Interviewer: The target is a four helix bundle protein from Bacteroidota, possibly a single domain of it: MKIDRPYEQLPVWKNLMEFVKMIYMVTSTFPPDEKEGITRKLRNSVTDIPVFIASGVSSRISIDSKPFLQQASSALMQTETLLLISMHLSIIQASEFESFQNQILVLNDELQQLIIRIDRKFN

The starting nanobody, numbered sequentially along its chain, is: QVQLQESGGGLVQAGGSLRLSCAASEHISSDYFLGWFRQAPGKEREFVAAILLALNSTYYADSVKGRFTISRDNAKRTQYLQMSSLKPEDTAVYYCAAYSDTDSPYEPENYNYWGQGTQVTVSS

Structure prediction before any mutation:
Amino acid sequence: MKIDRPYEQLPVWKNLMEFVKMIYMVTSTFPPDEKEGITRKLRNSVTDIPVFIASGVSSRISIDSKPFLQQASSALMQTETLLLISMHLSIIQASEFESFQNQILVLNDELQQLIIRIDRKFN
Amino acid sequence: QVQLQESGGGLVQAGGSLRLSCAASEHISSDYFLGWFRQAPGKEREFVAAILLALNSTYYADSVKGRFTISRDNAKRTQYLQMSSLKPEDTAVYYCAAYSDTDSPYEPENYNYWGQGTQVTVSS
Repeated sequence: MKIDRPYEQLPVWKNLMEFVKMIYMVTSTFPPDEKEGITRKLRNSVTDIPVFIASGVSSRISIDSKPFLQQASSALMQTETLLLISMHLSIIQASEFESFQNQILVLNDELQQLIIRIDRKFN
Repeated sequence: QVQLQESGGGLVQAGGSLRLSCAASEHISSDYFLGWFRQAPGKEREFVAAILLALNSTYYADSVKGRFTISRDNAKRTQYLQMSSLKPEDTAVYYCAAYSDTDSPYEPENYNYWGQGTQVTVSS
């Protein structure tokens, strides 16, 4: 990488980029009728996660980063909910949902640890 | 740079079974679809099956569901297509392929790496 932004150095960032790609790859298998439905919703919610992180950590982590990181966590939960809906609609299998849920557990833990560190440092 | 090589094709009677193998020349990362396509004379290349390595998720064409099984042995860098209950209409050249992008895995034009093909002939 020739330009290295502060948010790209966060432990969560690499795992998150891989997760986003995986959501795009799995939704590419979704029924064509869902292109403007759950496919679009999943891709919108999952891309919001790194966008919120980048907004909150554009220069250095500060107390002002926390609301953006909370928005990232909310987008992660929205993504999980859309995956759960996809499983209930038989668009993805339960094993696929479980694999995504395990990844989301790790990502959410990493986000919460960052929020905790901000609270300790600035509160 | 990834080279794919199919093996296991041949002549088999209707109702029979055959296992195709596809070996990769180097490690394929988990963010790939590994696929099987087939082409009968005078027809376009059509999707048969794919596996998404990271999730071990499998996808099948309707015409082969319940009869064909795709699987992967990561240690051997080899994917398999187990074909059962074979029909004369399964006669084709079978190609393995690999793809790491976010477009549909069902379309042959989206795949970057291809094997040379192996003939499967199902006699009645």

Designer: All structures here are computer models, and all binding outcomes are predictions from them rather than measurements.

Interviewer: What happens with Tyr106Glu in the nanobody's CDR3?

Designer: Predicted affinity falls sharply. Tyr106 rests against the target's Thr29 and hydrogen-bonds to its backbone, whereas the mutant has no reliable docking arrangement. A charged glutamate is probably a poor substitute for that broad ring.

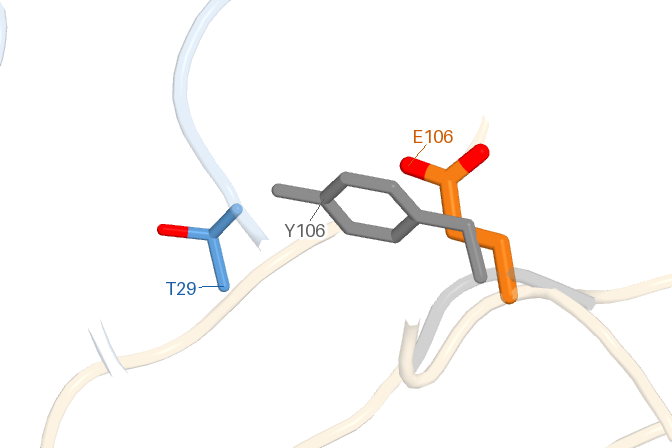
Tyr106Glu near Thr29, with the old side chain in gray, the new in orange and the target's residues in blue. Only one of the repeated predictions is pictured each time, with dashes for its possible hydrogen bonds; a bond that most other predictions lack is treated as absent in the text.

Interviewer: And Tyr106Asn?

Designer: It is predicted to impair binding severely, again leaving the nanobody's placement uncertain. Asparagine is neutral and can form hydrogen bonds, so charge alone cannot explain both results. The position seems to need tyrosine's reach and surface.

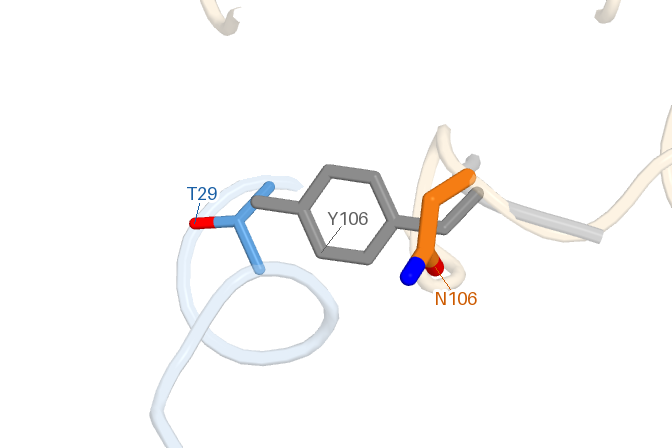
Tyr106Asn laid onto the earlier design's pose, beside the target's Thr29.

Interviewer: What about Ala54Arg+Ser57Glu in CDR2?

Designer: Predicted affinity drops steeply, and no dependable complex emerges. In the starting design, Ala54 touches the target's Met22 and Ser57 hydrogen-bonds to its Glu96. Arginine may crowd the methionine, and glutamate may repel Glu96, but either swap could be responsible.

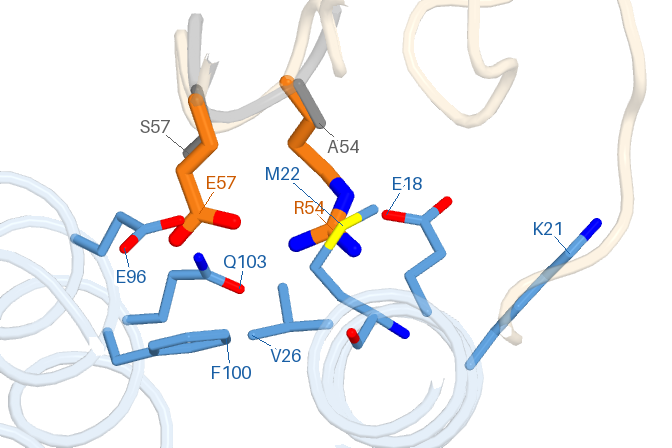
Ala54Arg+Ser57Glu laid onto the earlier design's pose, among target residues including Met22 and Glu96.

Interviewer: How does Pro105Ile in CDR3 fare?

Designer: It is predicted to improve binding and becomes the current lead. Isoleucine keeps proline's contacts with the target's Ser28 and Thr29 and adds a backbone-to-backbone hydrogen bond with Ser28. Unlike proline, it has a backbone NH to donate, which may explain the gain.

Nearby, the nanobody's Thr102 gains a backbone hydrogen bond with the target's Arg43, and its Tyr59 settles against Glu96. The nanobody also gives up some contacts: Leu52 with Met22, Leu55 with Phe100, and Ser100's hydrogen bond to Lys21.

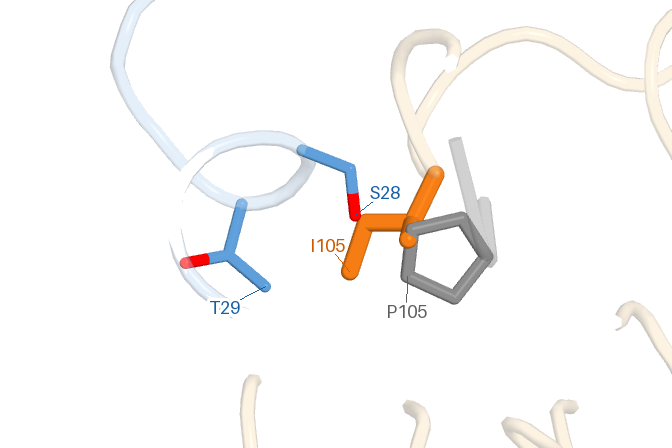
Pro105Ile beside the target's Ser28 and Thr29.

Interviewer: Next is Asn56Asp in CDR2.

Designer: Predicted affinity is essentially unchanged, so the swap is not kept. Neither residue makes lasting contact with the target, which probably leaves the added charge little to act on.

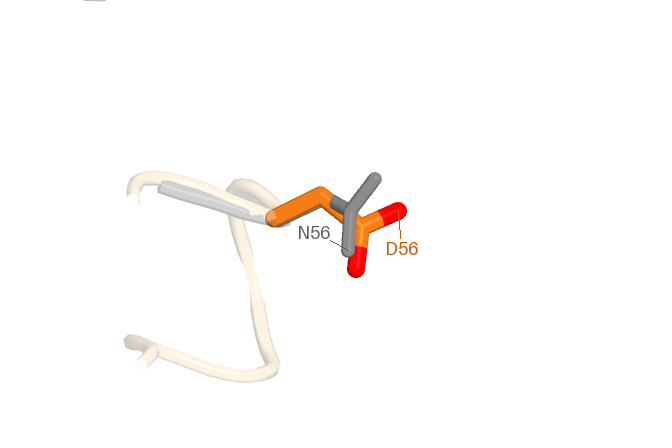
Asn56Asp, with no target residue close enough to draw.

Interviewer: What do Tyr99Leu+Asp101Asn do in CDR3?

Designer: Predicted affinity rises, and both join Ile105 in the current lead. Position 99 has no stable target contact before or after, and Asp101 only grazed the target's Met25. The nanobody's Tyr106, however, now also leans on the target's Pro32. The loop may settle differently, though neither swap can be credited separately.

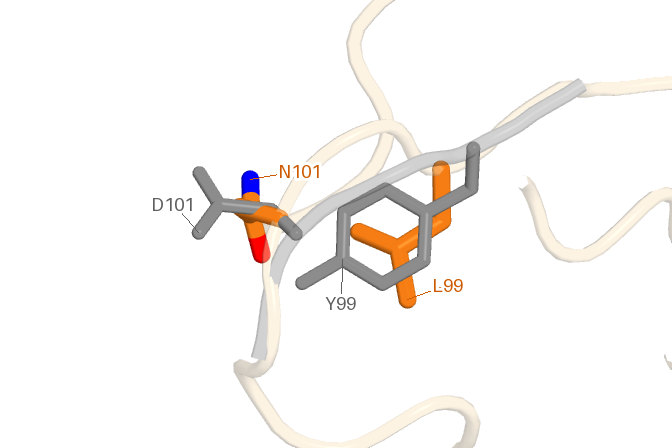
Tyr99Leu+Asp101Asn, with no target residue within drawing range.

Interviewer: And Asp31Ser+Ser104Gln, in CDR1 and CDR3?

Designer: The pair is predicted to impair binding greatly and is dropped. Ser31 keeps aspartate's contact with the target's Met25 but loses the salt bridge to Lys21. Ser104 only brushed the target's Ser28, and Gln104 merely skims the stretch from Thr27 to Pro32. A new contact between the nanobody's Leu55 and the target's Val26 does not compensate. The lost bridge and the bulkier glutamine are both suspects.

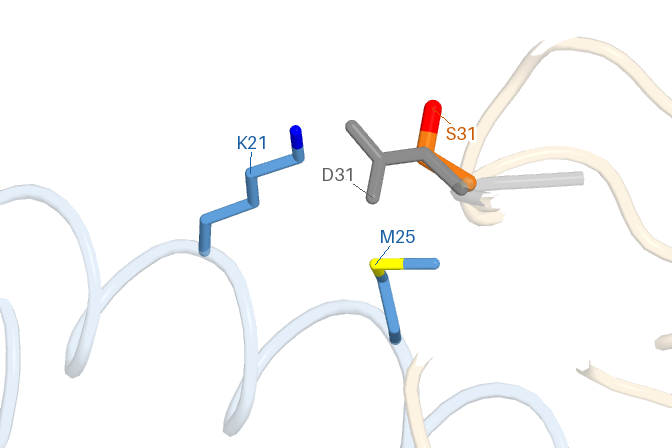
The Asp31Ser swap beside the target's Lys21 and Met25.

Interviewer: What comes of Asp103Lys in CDR3?

Designer: Predicted binding holds about level, and the current lead stands. Either residue only grazes the target's Ser28, so side-chain charge appears to matter little here.

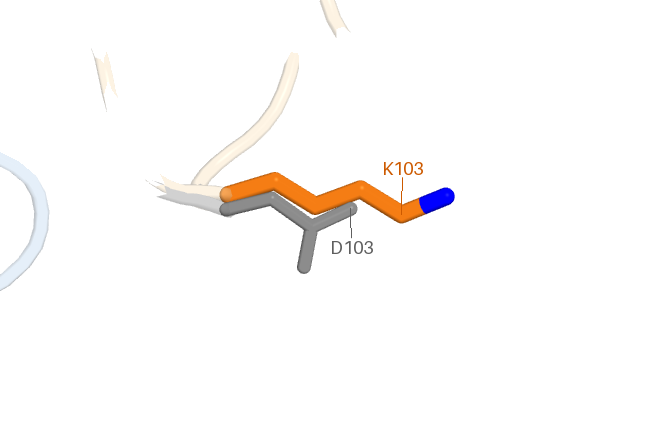
Asp103Lys, with no target residue near enough to show.

Interviewer: How about Tyr106Arg?

Designer: Predicted affinity falls a long way. Arginine preserves the hydrogen bond to the backbone of the target's Thr29, but loses the packing against Thr29 and Pro32. The nanobody's Ile105 also slips off Ser28. Reach and a hydrogen bond seem insufficient without the ring's snug fit.

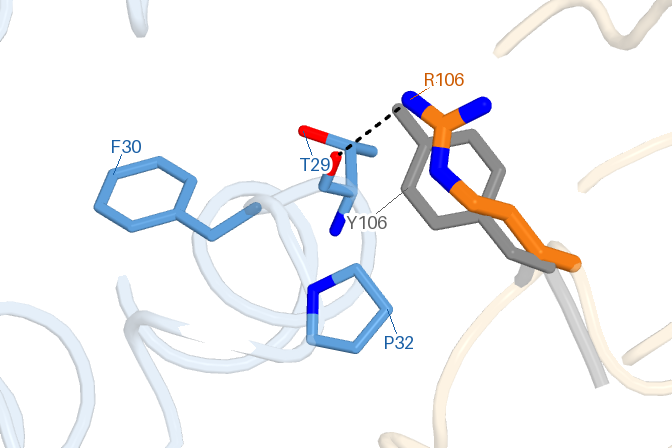
Tyr106Arg near the target's Thr29, Phe30 and Pro32.

Interviewer: What does Asp31Phe do in CDR1?

Designer: It is predicted to improve binding and is carried into the current lead. The salt bridge to the target's Lys21 and the contact with Met25 both go, and phenylalanine makes no persistent contact itself. Instead, the nanobody's Tyr32 lies against Lys21 and Met25, and its Phe33 reaches Ser28. The benefit probably comes from CDR1 repositioning its aromatic rings. Losing that bridge is therefore not harmful in every setting, and need not explain the Asp31Ser+Ser104Gln result.

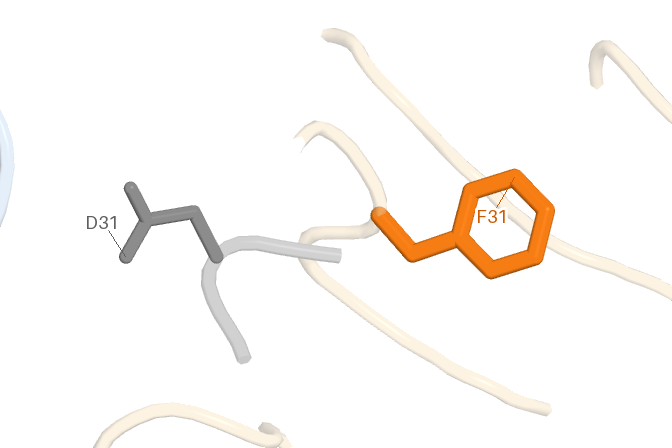
Asp31Phe with the old binder laid onto the new pose and no target residue close enough to draw.

Interviewer: Then Phe33Pro+Tyr106Thr, in CDR1 and CDR3?

Designer: Predicted affinity plunges, with no trustworthy placement on the target. Phe33 covered the target's Met25, Ser28 and Thr29, while Tyr106 covered Thr29 and Pro32. Both rings give way to small residues. The other Tyr106 mutants suggest that threonine could suffice to do the damage, so proline's share is unknown.

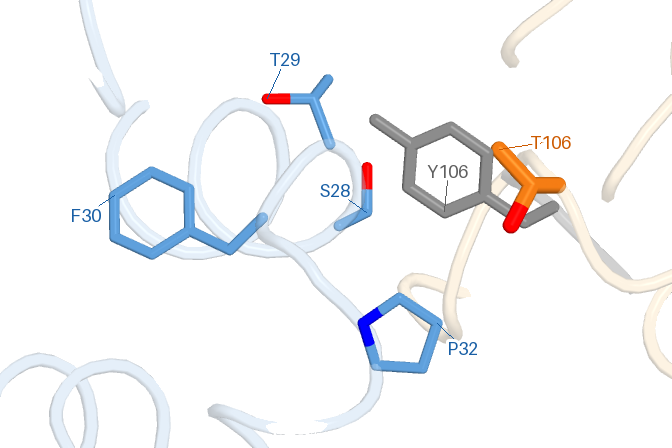
The Tyr106Thr swap near the target's Ser28, Thr29, Phe30 and Pro32.

Interviewer: What about Ser57Thr in CDR2?

Designer: Predicted affinity stays much the same, so serine remains. Threonine keeps the hydrogen bond and packing with the target's Glu96 and also touches Gln93, while the nanobody's Tyr59 picks up packing with Glu96. Either small hydroxyl residue seems to serve, and the extra contacts bring no clear benefit.

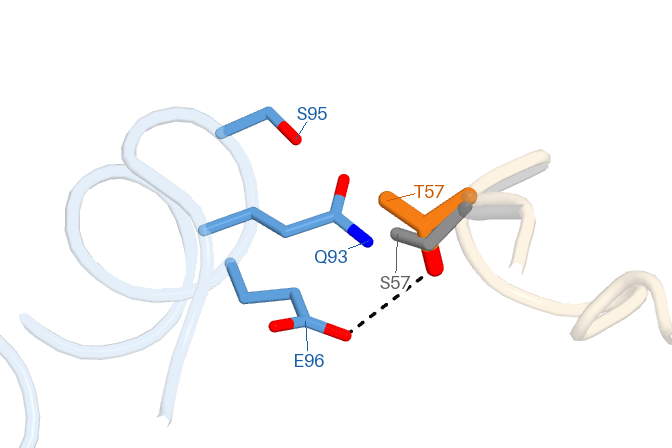
Ser57Thr beside the target's Gln93, Ser95 and Glu96.

Interviewer: How does Thr102His+Tyr106Phe in CDR3 come out?

Designer: This mutant is predicted to impair binding and is set aside. His102 retains the contact with the target's Tyr24 and the backbone hydrogen bonds with Ser28 and Arg43, but loses Met25. Phe106 still rests on Thr29 and Pro32 but has no hydroxyl to bond with Thr29's backbone. Either loss could matter. The decline is milder than with the nonaromatic replacements at 106, consistent with the ring being valuable.

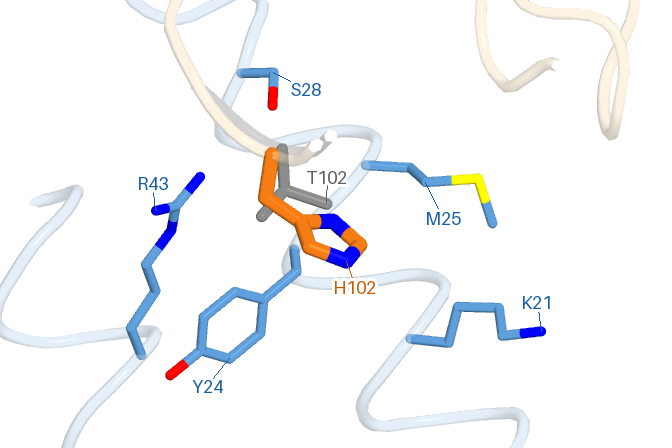
The Thr102His swap among target residues including Tyr24, Met25, Ser28 and Arg43.

Interviewer: And Asn56Asp+Ile105Pro?

Designer: Predicted affinity falls heavily, so the current lead stays. Asp56 again has no lasting target contact. Proline still touches the target's Ser28 and Thr29 but forfeits the backbone hydrogen bond with Ser28. The nanobody's Phe33 also loses Ser28, and Thr102 loses both Met25 and its backbone bond with Ser28. Since Asn56Asp alone was neutral earlier, proline is the likely cause.

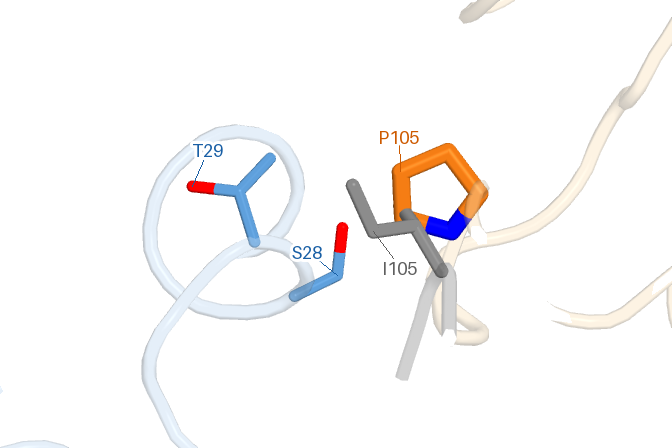
The Ile105Pro swap beside the target's Ser28 and Thr29.

Interviewer: What happens with Tyr32Asp in CDR1?

Designer: It is predicted to impair binding and is not adopted. Aspartate forms a salt bridge with the target's Lys21 and still touches Met25. Yet the nanobody's Phe33 loses Ser28, and Thr102 loses its Met25 contact and its backbone bond with Ser28. Tyrosine's ring may support the neighboring contacts in a way that an exposed charge pair cannot.

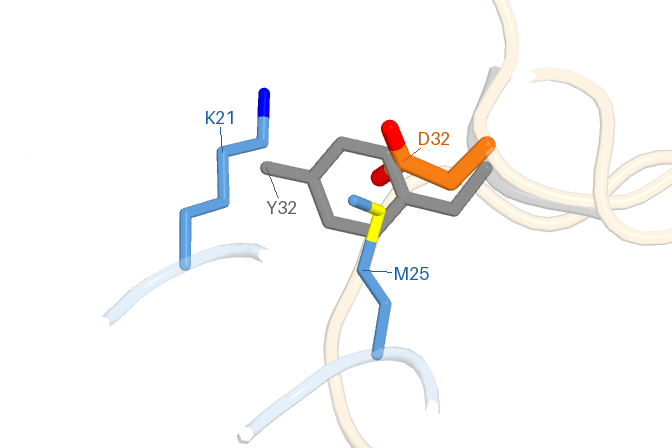
Tyr32Asp beside the target's Lys21 and Met25.

Interviewer: Which design is best overall?

Designer: The one carrying Asp31Phe+Tyr99Leu+Asp101Asn+Pro105Ile. Its predicted binding is far better than the starting design's, and its interface is modeled with confidence. Its sequence is: QVQLQESGGGLVQAGGSLRLSCAASEHISSFYFLGWFRQAPGKEREFVAAILLALNSTYYADSVKGRFTISRDNAKRTQYLQMSSLKPEDTAVYYCAALSNTDSIYEPENYNYWGQGTQVTVSS

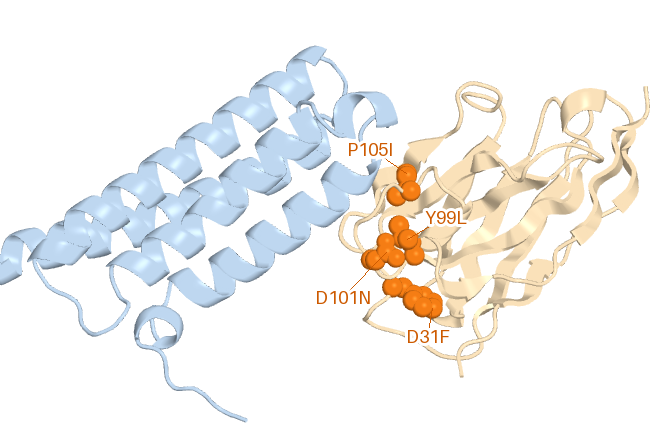
The final complex, with the target in pale blue, the binder in pale orange and side chains that differ from the start as orange spheres.

Interviewer: What does this target want from a binder?

Designer: The predictions favor aromatic cover along the target's helix from Lys21 to Pro32. The nanobody's Tyr32 lies on Lys21 and Met25, Phe33 spans Met25, Ser28 and Thr29, and Tyr106 packs on Thr29 and Pro32 while bonding to Thr29's backbone. They also favor backbone hydrogen bonds from CDR3 to Ser28 and Arg43, with threonine at 102 and isoleucine at 105.

In CDR2, the favored design sets nonpolar Leu52, Ala54 and Leu55 against the target's Met22 and Met25, with Tyr59 and a small hydroxyl residue at 57 bonding to Glu96. Phe31 and the Leu99 and Asn101 pair seem to help indirectly, while positions 56 and 103 tolerate the charge changes tried.

The predictions argue against proline at 105, nonaromatic residues at 106, arginine at 54 together with glutamate at 57, and trading Tyr32's ring for a salt bridge to Lys21.